# Editing an antibody against a Flavobacteriales T9SS domain

The surface this antibody covers is a set of strands and their adjoining loops, with exposed aromatic and aliphatic side chains bordered by acidic and polar ones. It belongs to a T9SS C-terminal target domain-containing protein from Flavobacteriales. Every structure and binding outcome here is computed rather than measured.

Target: MFCRVDLSIYPNPVFEFLHVSVSNDVIGESYQIVNQLGQVVLTGKIDNKNLILDLANIEKGIYILEVQTVKKELFKIL

Starting Fv: VH: QVKLVQSGAEVKKPGASVKVSCKASGYNFISLLLAWVRQAPGQGLEWIGEIRIDKDKTNYAQKFQGRATMTADTSTSTVYMELSSLRSEDTAVYYCARVNKSKLNYDVWGQGTTVTVSS VL: DIQMTQSPSSLSASVGDRVTITCQASQDVEDLLNWYQQKPGKAPKLLIYYGDNLQSGVPSRFSGSGSGTDYTFTISSLQPEDIATYYCQQADSDRRTFGGGTKVEIK

Numbering runs sequentially along each chain, not by an antibody scheme. Binder residues carry a VH or VL label, and unlabelled residues are the target's. Each mutant is built from and compared with the parent, the best design up to that point.

## VL E30R/D92L

VL E30 in CDR-L1 rests against Y10, and VL D92 in CDR-L3 hydrogen-bonds to the same tyrosine. Editing both improves predicted affinity, and this mutant becomes the parent.

Both new side chains lie against Y10, while VH D54 and VH K55 lose hydrogen bonds to N57 and the A56 backbone. An aromatic ring may prefer arginine and leucine to acidic neighbours, though neither edit can be credited alone.

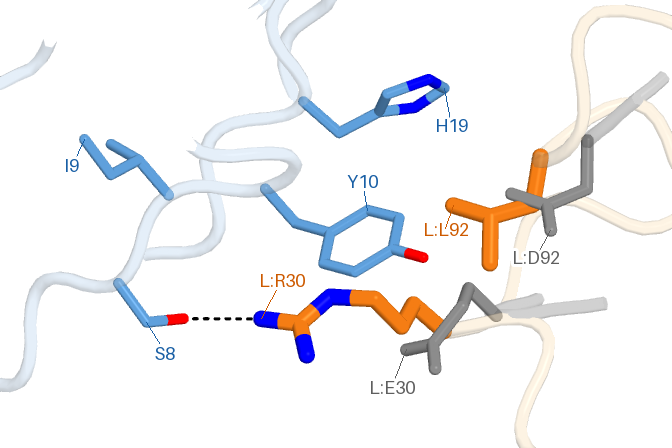
VL E30R/D92L beside Y10 and H19, with old side chains gray, new ones orange and target residues blue. Each close-up shows one of several predicted models, with close polar atoms joined by dashes; the text follows the consensus of the predictions, so the two can differ.

## VH L104F and VL Y50L

VH L104 in CDR-H3 touches F17 and I52, and VL Y50 in CDR-L2 covers N50 and I52. Under these edits, predicted affinity goes down, so the parent stays.

VH F104 keeps the leucine's partners, but VL L50 no longer reaches I52, and VH R52 leaves A56. The smaller VL side chain may leave I52 poorly covered, or the new VH ring may fit awkwardly.

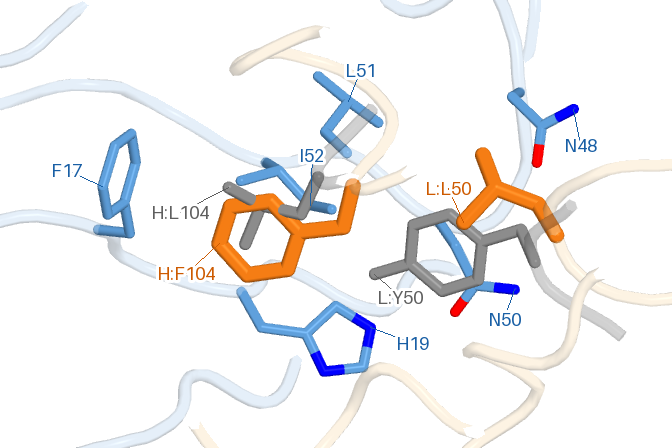
VH L104F and VL Y50L near F17, N50 and I52.

## VH R52I

VH R52 in CDR-H2 forms salt bridges with E16 and D54 and leans on A56. The prediction for isoleucine here is that binding is sharply down, and the edit is dropped.

The mutant has no reliable docked structure. Isoleucine is short and uncharged, so it probably leaves both target acids without an important partner.

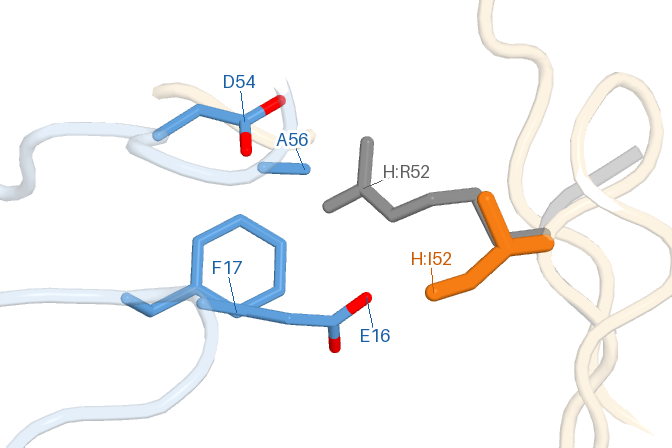
VH R52I laid onto the parent's pose, near E16, D54 and A56.

## VH L33M

VH L33 in CDR-H1 sits against F17. The methionine mutant is predicted to be a stronger binder and becomes the parent.

VH M33 still touches F17, and its flexible, unbranched chain may follow the ring better. Nearby, VH K55 touches A56 and regains its backbone hydrogen bond, while VH R52 leaves A56 and VH K101 loses its salt bridge to D54.

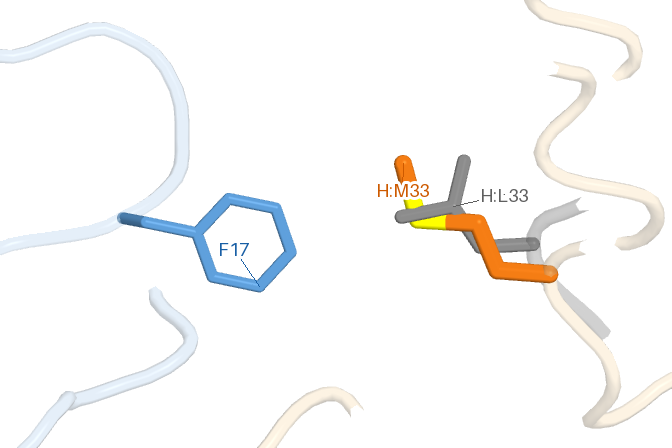
VH L33M next to F17.

## VH K57H and VL Y50F

VH K57 in CDR-H2 makes a salt bridge with E16, and VL Y50 lies over N50 and I52. Together these edits greatly improve predicted affinity, and both are carried forward.

VH H57 gives up the salt bridge to rest on F15. VL F50 keeps the tyrosine's contacts and adds N48. VH R52 also settles against E16, and VL R30 now touches and hydrogen-bonds to H19. Closer packing on both sides plausibly outweighs the lost charge pair, but each edit's share is unknown.

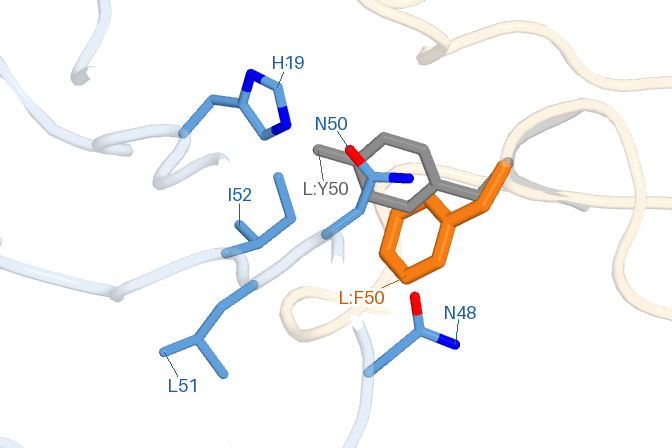
VL Y50F beside N48, N50 and I52.

## VH R52Q and VL R30N

VH R52 bridges E16 and D54. VL R30 hydrogen-bonds to H19 and to the side chain and backbone of S8, while lying against Y10 and H19. With amides at both positions, predicted affinity falls steeply, and the parent is kept.

No dependable binding mode emerges. Amides can hydrogen-bond, but they probably lack the charge and reach these arginines supply.

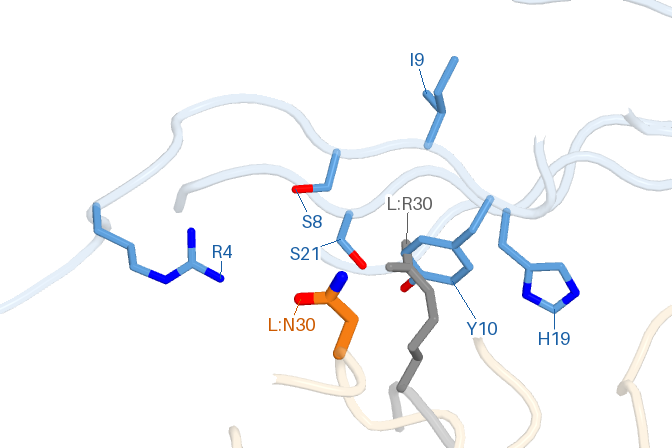
VL R30N with S8, Y10 and H19.

## VH S102L and VL D31Q

VH S102 in CDR-H3 only grazes I52, and VL D31 in CDR-L1 forms a salt bridge with K49. The computed call for this pair is much weaker binding, so neither edit is kept.

The complex cannot be placed with confidence. Glutamine removes the charge facing K49, and leucine may crowd the loop; either could be responsible.

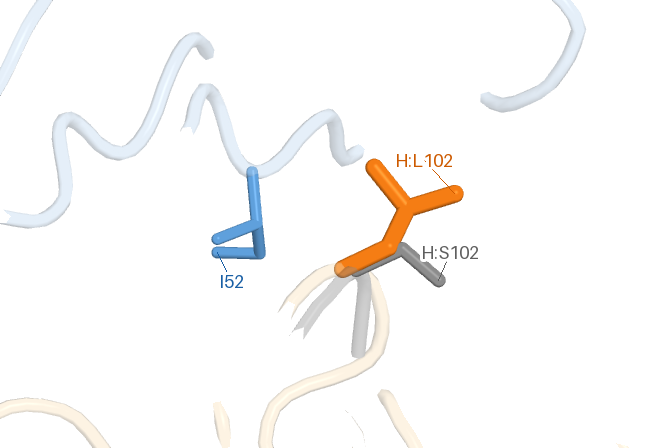
VH S102L laid onto the parent's pose, near I52.

## VH S102L/L104I

This mutant pairs the leucine at VH 102, where serine brushes I52, with an edit to VH L104, which touches F17 and I52. It is predicted to be a far weaker binder and is set aside.

Again the docking is uncertain. Sharing VH S102L with the previous mutant makes that edit a suspect, though isoleucine's branching near the backbone could also disturb CDR-H3.

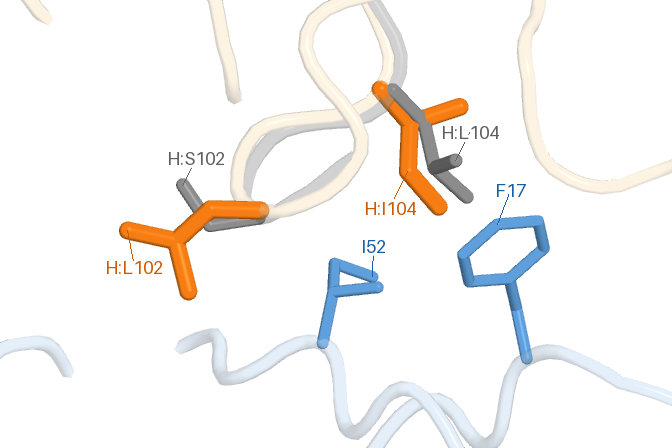
VH S102L/L104I laid onto the parent's pose, near F17 and I52.

## VH R52K and VL R30H

VH R52 pairs with E16 and D54, while VL R30 spans S8, Y10 and H19. Switching to lysine and histidine greatly weakens predicted affinity, and the parent stands.

VH K52 preserves both salt bridges, but VL H30 retains only Y10, and VH K55 lets go of A56. The lost hydrogen bonds at VL 30 are a likely cause, although lysine may also be an imperfect stand-in for arginine.

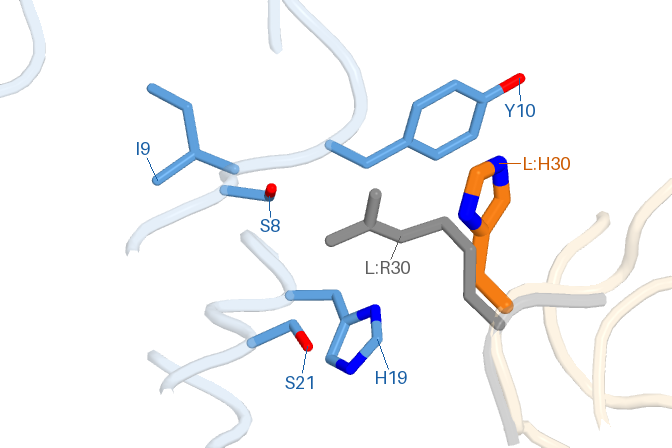
VL R30H near S8, Y10 and H19.

## VL L32P

VL L32 in CDR-L1 nestles against H19 and I52. Under proline, expected affinity drops a long way, so leucine stays.

VL P32 touches only H19. VL R30 loses its hydrogen bond to H19 and VL F50 leaves N48, while VL D31 picks up N50 and VL L92 picks up H19. This reshuffling suggests that proline's rigid backbone distorts the loop.

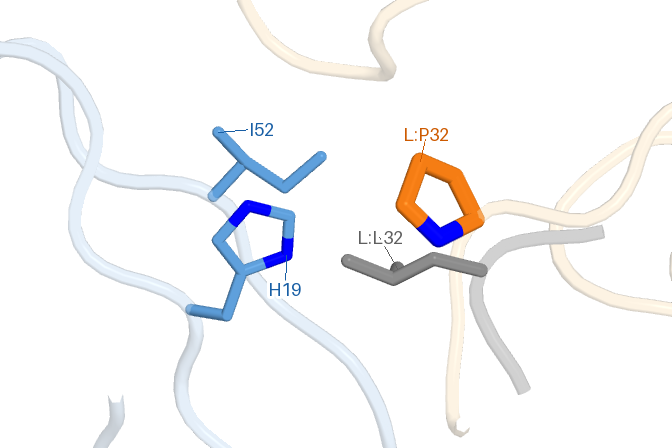
VL L32P beside H19 and I52.

## VH K101R and VL F50Y

VH K101 in CDR-H3 lies along F17, and VL F50 covers N48, N50 and I52. For this mutant, modelled binding is far down, and the parent is unchanged.

VH R101 keeps F17 and gains a salt bridge to D54. However, VL Y50 loses N48, and VH R52 packs less closely on E16. Restoring the tyrosine reverses contacts gained with phenylalanine, hinting that the hydroxyl is unwelcome, though the arginine could contribute too.

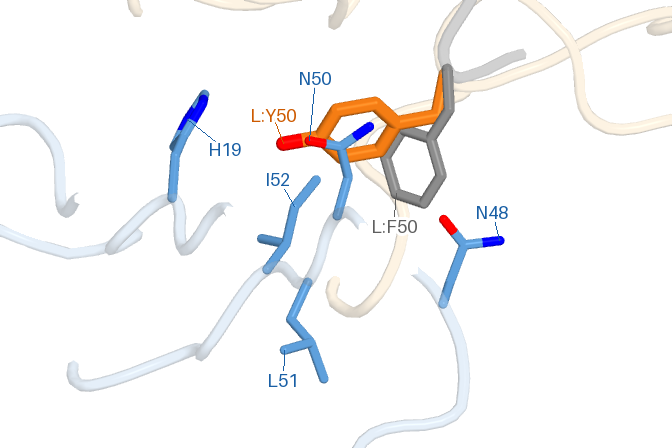
VL F50Y near N48, N50 and I52.

## VH L104E

VH L104 fills the nonpolar space by F17 and I52. The glutamate mutant is predicted to bind far more weakly and is discarded.

VH E104 keeps I52 but leaves F17 and hydrogen-bonds to H19. VL R30 loses its own bond to H19, VH K55 releases A56, and VH R52 gains a contact with F17. A new hydrogen bond probably cannot repay the cost of putting a charge in this greasy patch.

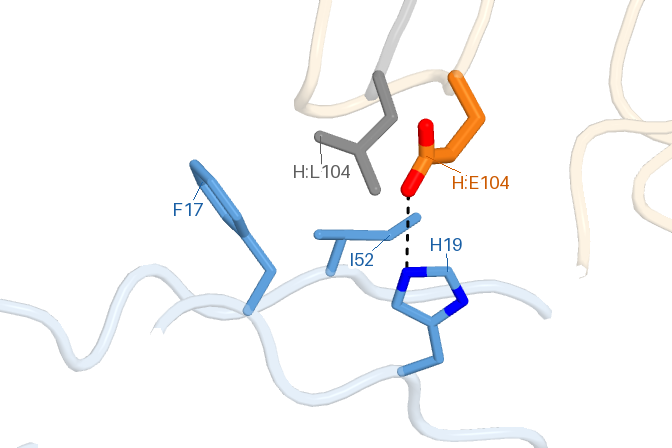
VH L104E among F17, H19 and I52.

## VH M33K and VL N53Q

VH M33 rests on F17, and VL N53 in CDR-L2 is at the edge of contact with N48. These edits leave predicted affinity about as is, so the parent remains.

VH K33 keeps F17 and adds a salt bridge to E16, and VL Q53 hydrogen-bonds to N48. VH K101 regains D54 and VL R30 bonds to the H19 backbone, while VH R52 packs less against E16. The added polar contacts may only offset the water they displace.

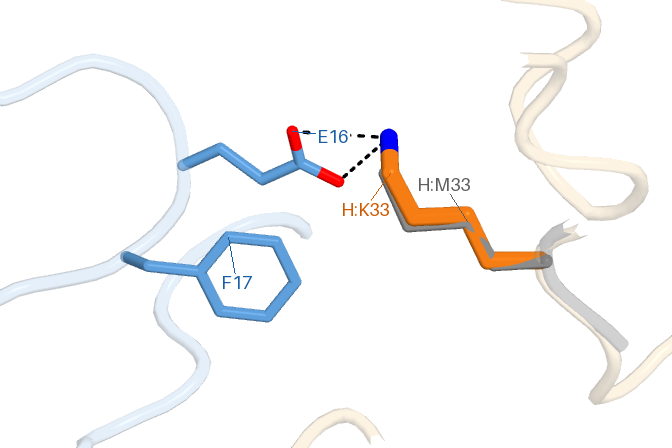
VH M33K beside E16 and F17.

## VH K101Q and VL F50S

VH K101 touches F17, and VL F50 spans N48, N50 and I52. With glutamine and serine there, computed affinity goes down sharply, and the edits are dropped.

No trustworthy structure of the complex results. Serine cannot cover what a ring does, and glutamine removes a positive charge near D54, so both may hurt.

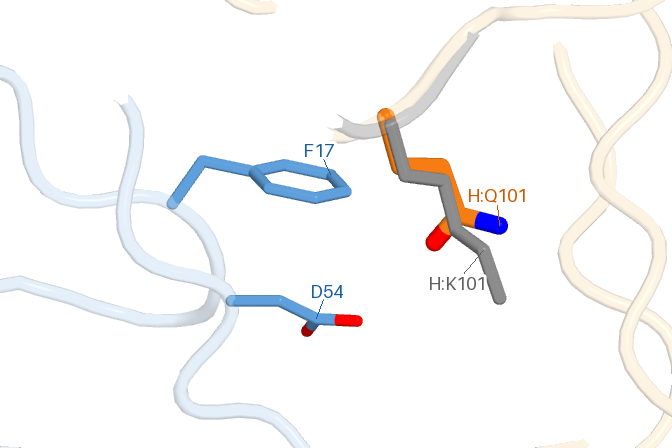
VH K101Q laid onto the parent's pose, near F17 and D54.

## VL L32I

VL L32 contacts H19 and I52. The prediction for isoleucine is that binding is essentially flat, and the parent is retained.

VL I32 keeps H19 but loses I52, and VH R52 eases off E16. Proline also lost I52, so its penalty more likely reflects loop shape than that contact.

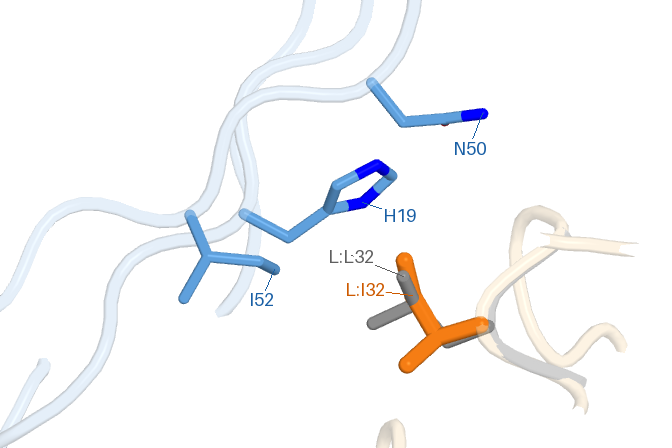
VL L32I near H19, N50 and I52.

## What this target wants

The best design carries VH L33M/K57H and VL E30R/Y50F/D92L. It has a confidently modelled interface and is predicted to bind far better than the start.

Final Fv: VH: QVKLVQSGAEVKKPGASVKVSCKASGYNFISLMLAWVRQAPGQGLEWIGEIRIDKDHTNYAQKFQGRATMTADTSTSTVYMELSSLRSEDTAVYYCARVNKSKLNYDVWGQGTTVTVSS VL: DIQMTQSPSSLSASVGDRVTITCQASQDVRDLLNWYQQKPGKAPKLLIYFGDNLQSGVPSRFSGSGSGTDYTFTISSLQPEDIATYYCQQALSDRRTFGGGTKVEIK

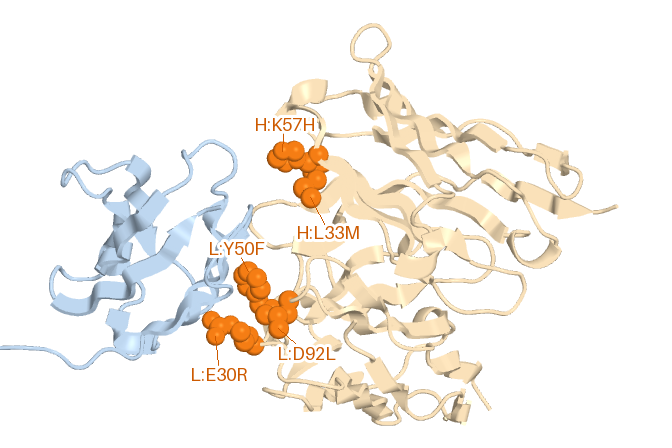
The final complex, with the target pale blue, the binder pale orange and the side chains that differ from the start as orange spheres.

The predictions favor nonpolar cover for F17 and I52, supplied by VH M33, VH L104, VL F50 and the long chain of VH K101. Beside H19, VL 32 accepts leucine or isoleucine. Two arginines appear to anchor the edges: VH R52 against E16 and D54, and VL R30 across S8, Y10 and H19. The favored design also sets VL L92 on Y10, VH H57 on F15, VH K55 by A56 and N57, and VL D31 opposite K49.

The predictions argue against stripping the charge from VH 52, placing an acid at VH 104 or putting proline at VL 32. On the weaker evidence of paired edits, they also disfavor shortening VL R30, enlarging VH S102 and replacing VL F50. Extra salt bridges and hydrogen bonds do not reliably improve predicted binding, so preserve the packing and the arginine anchors first.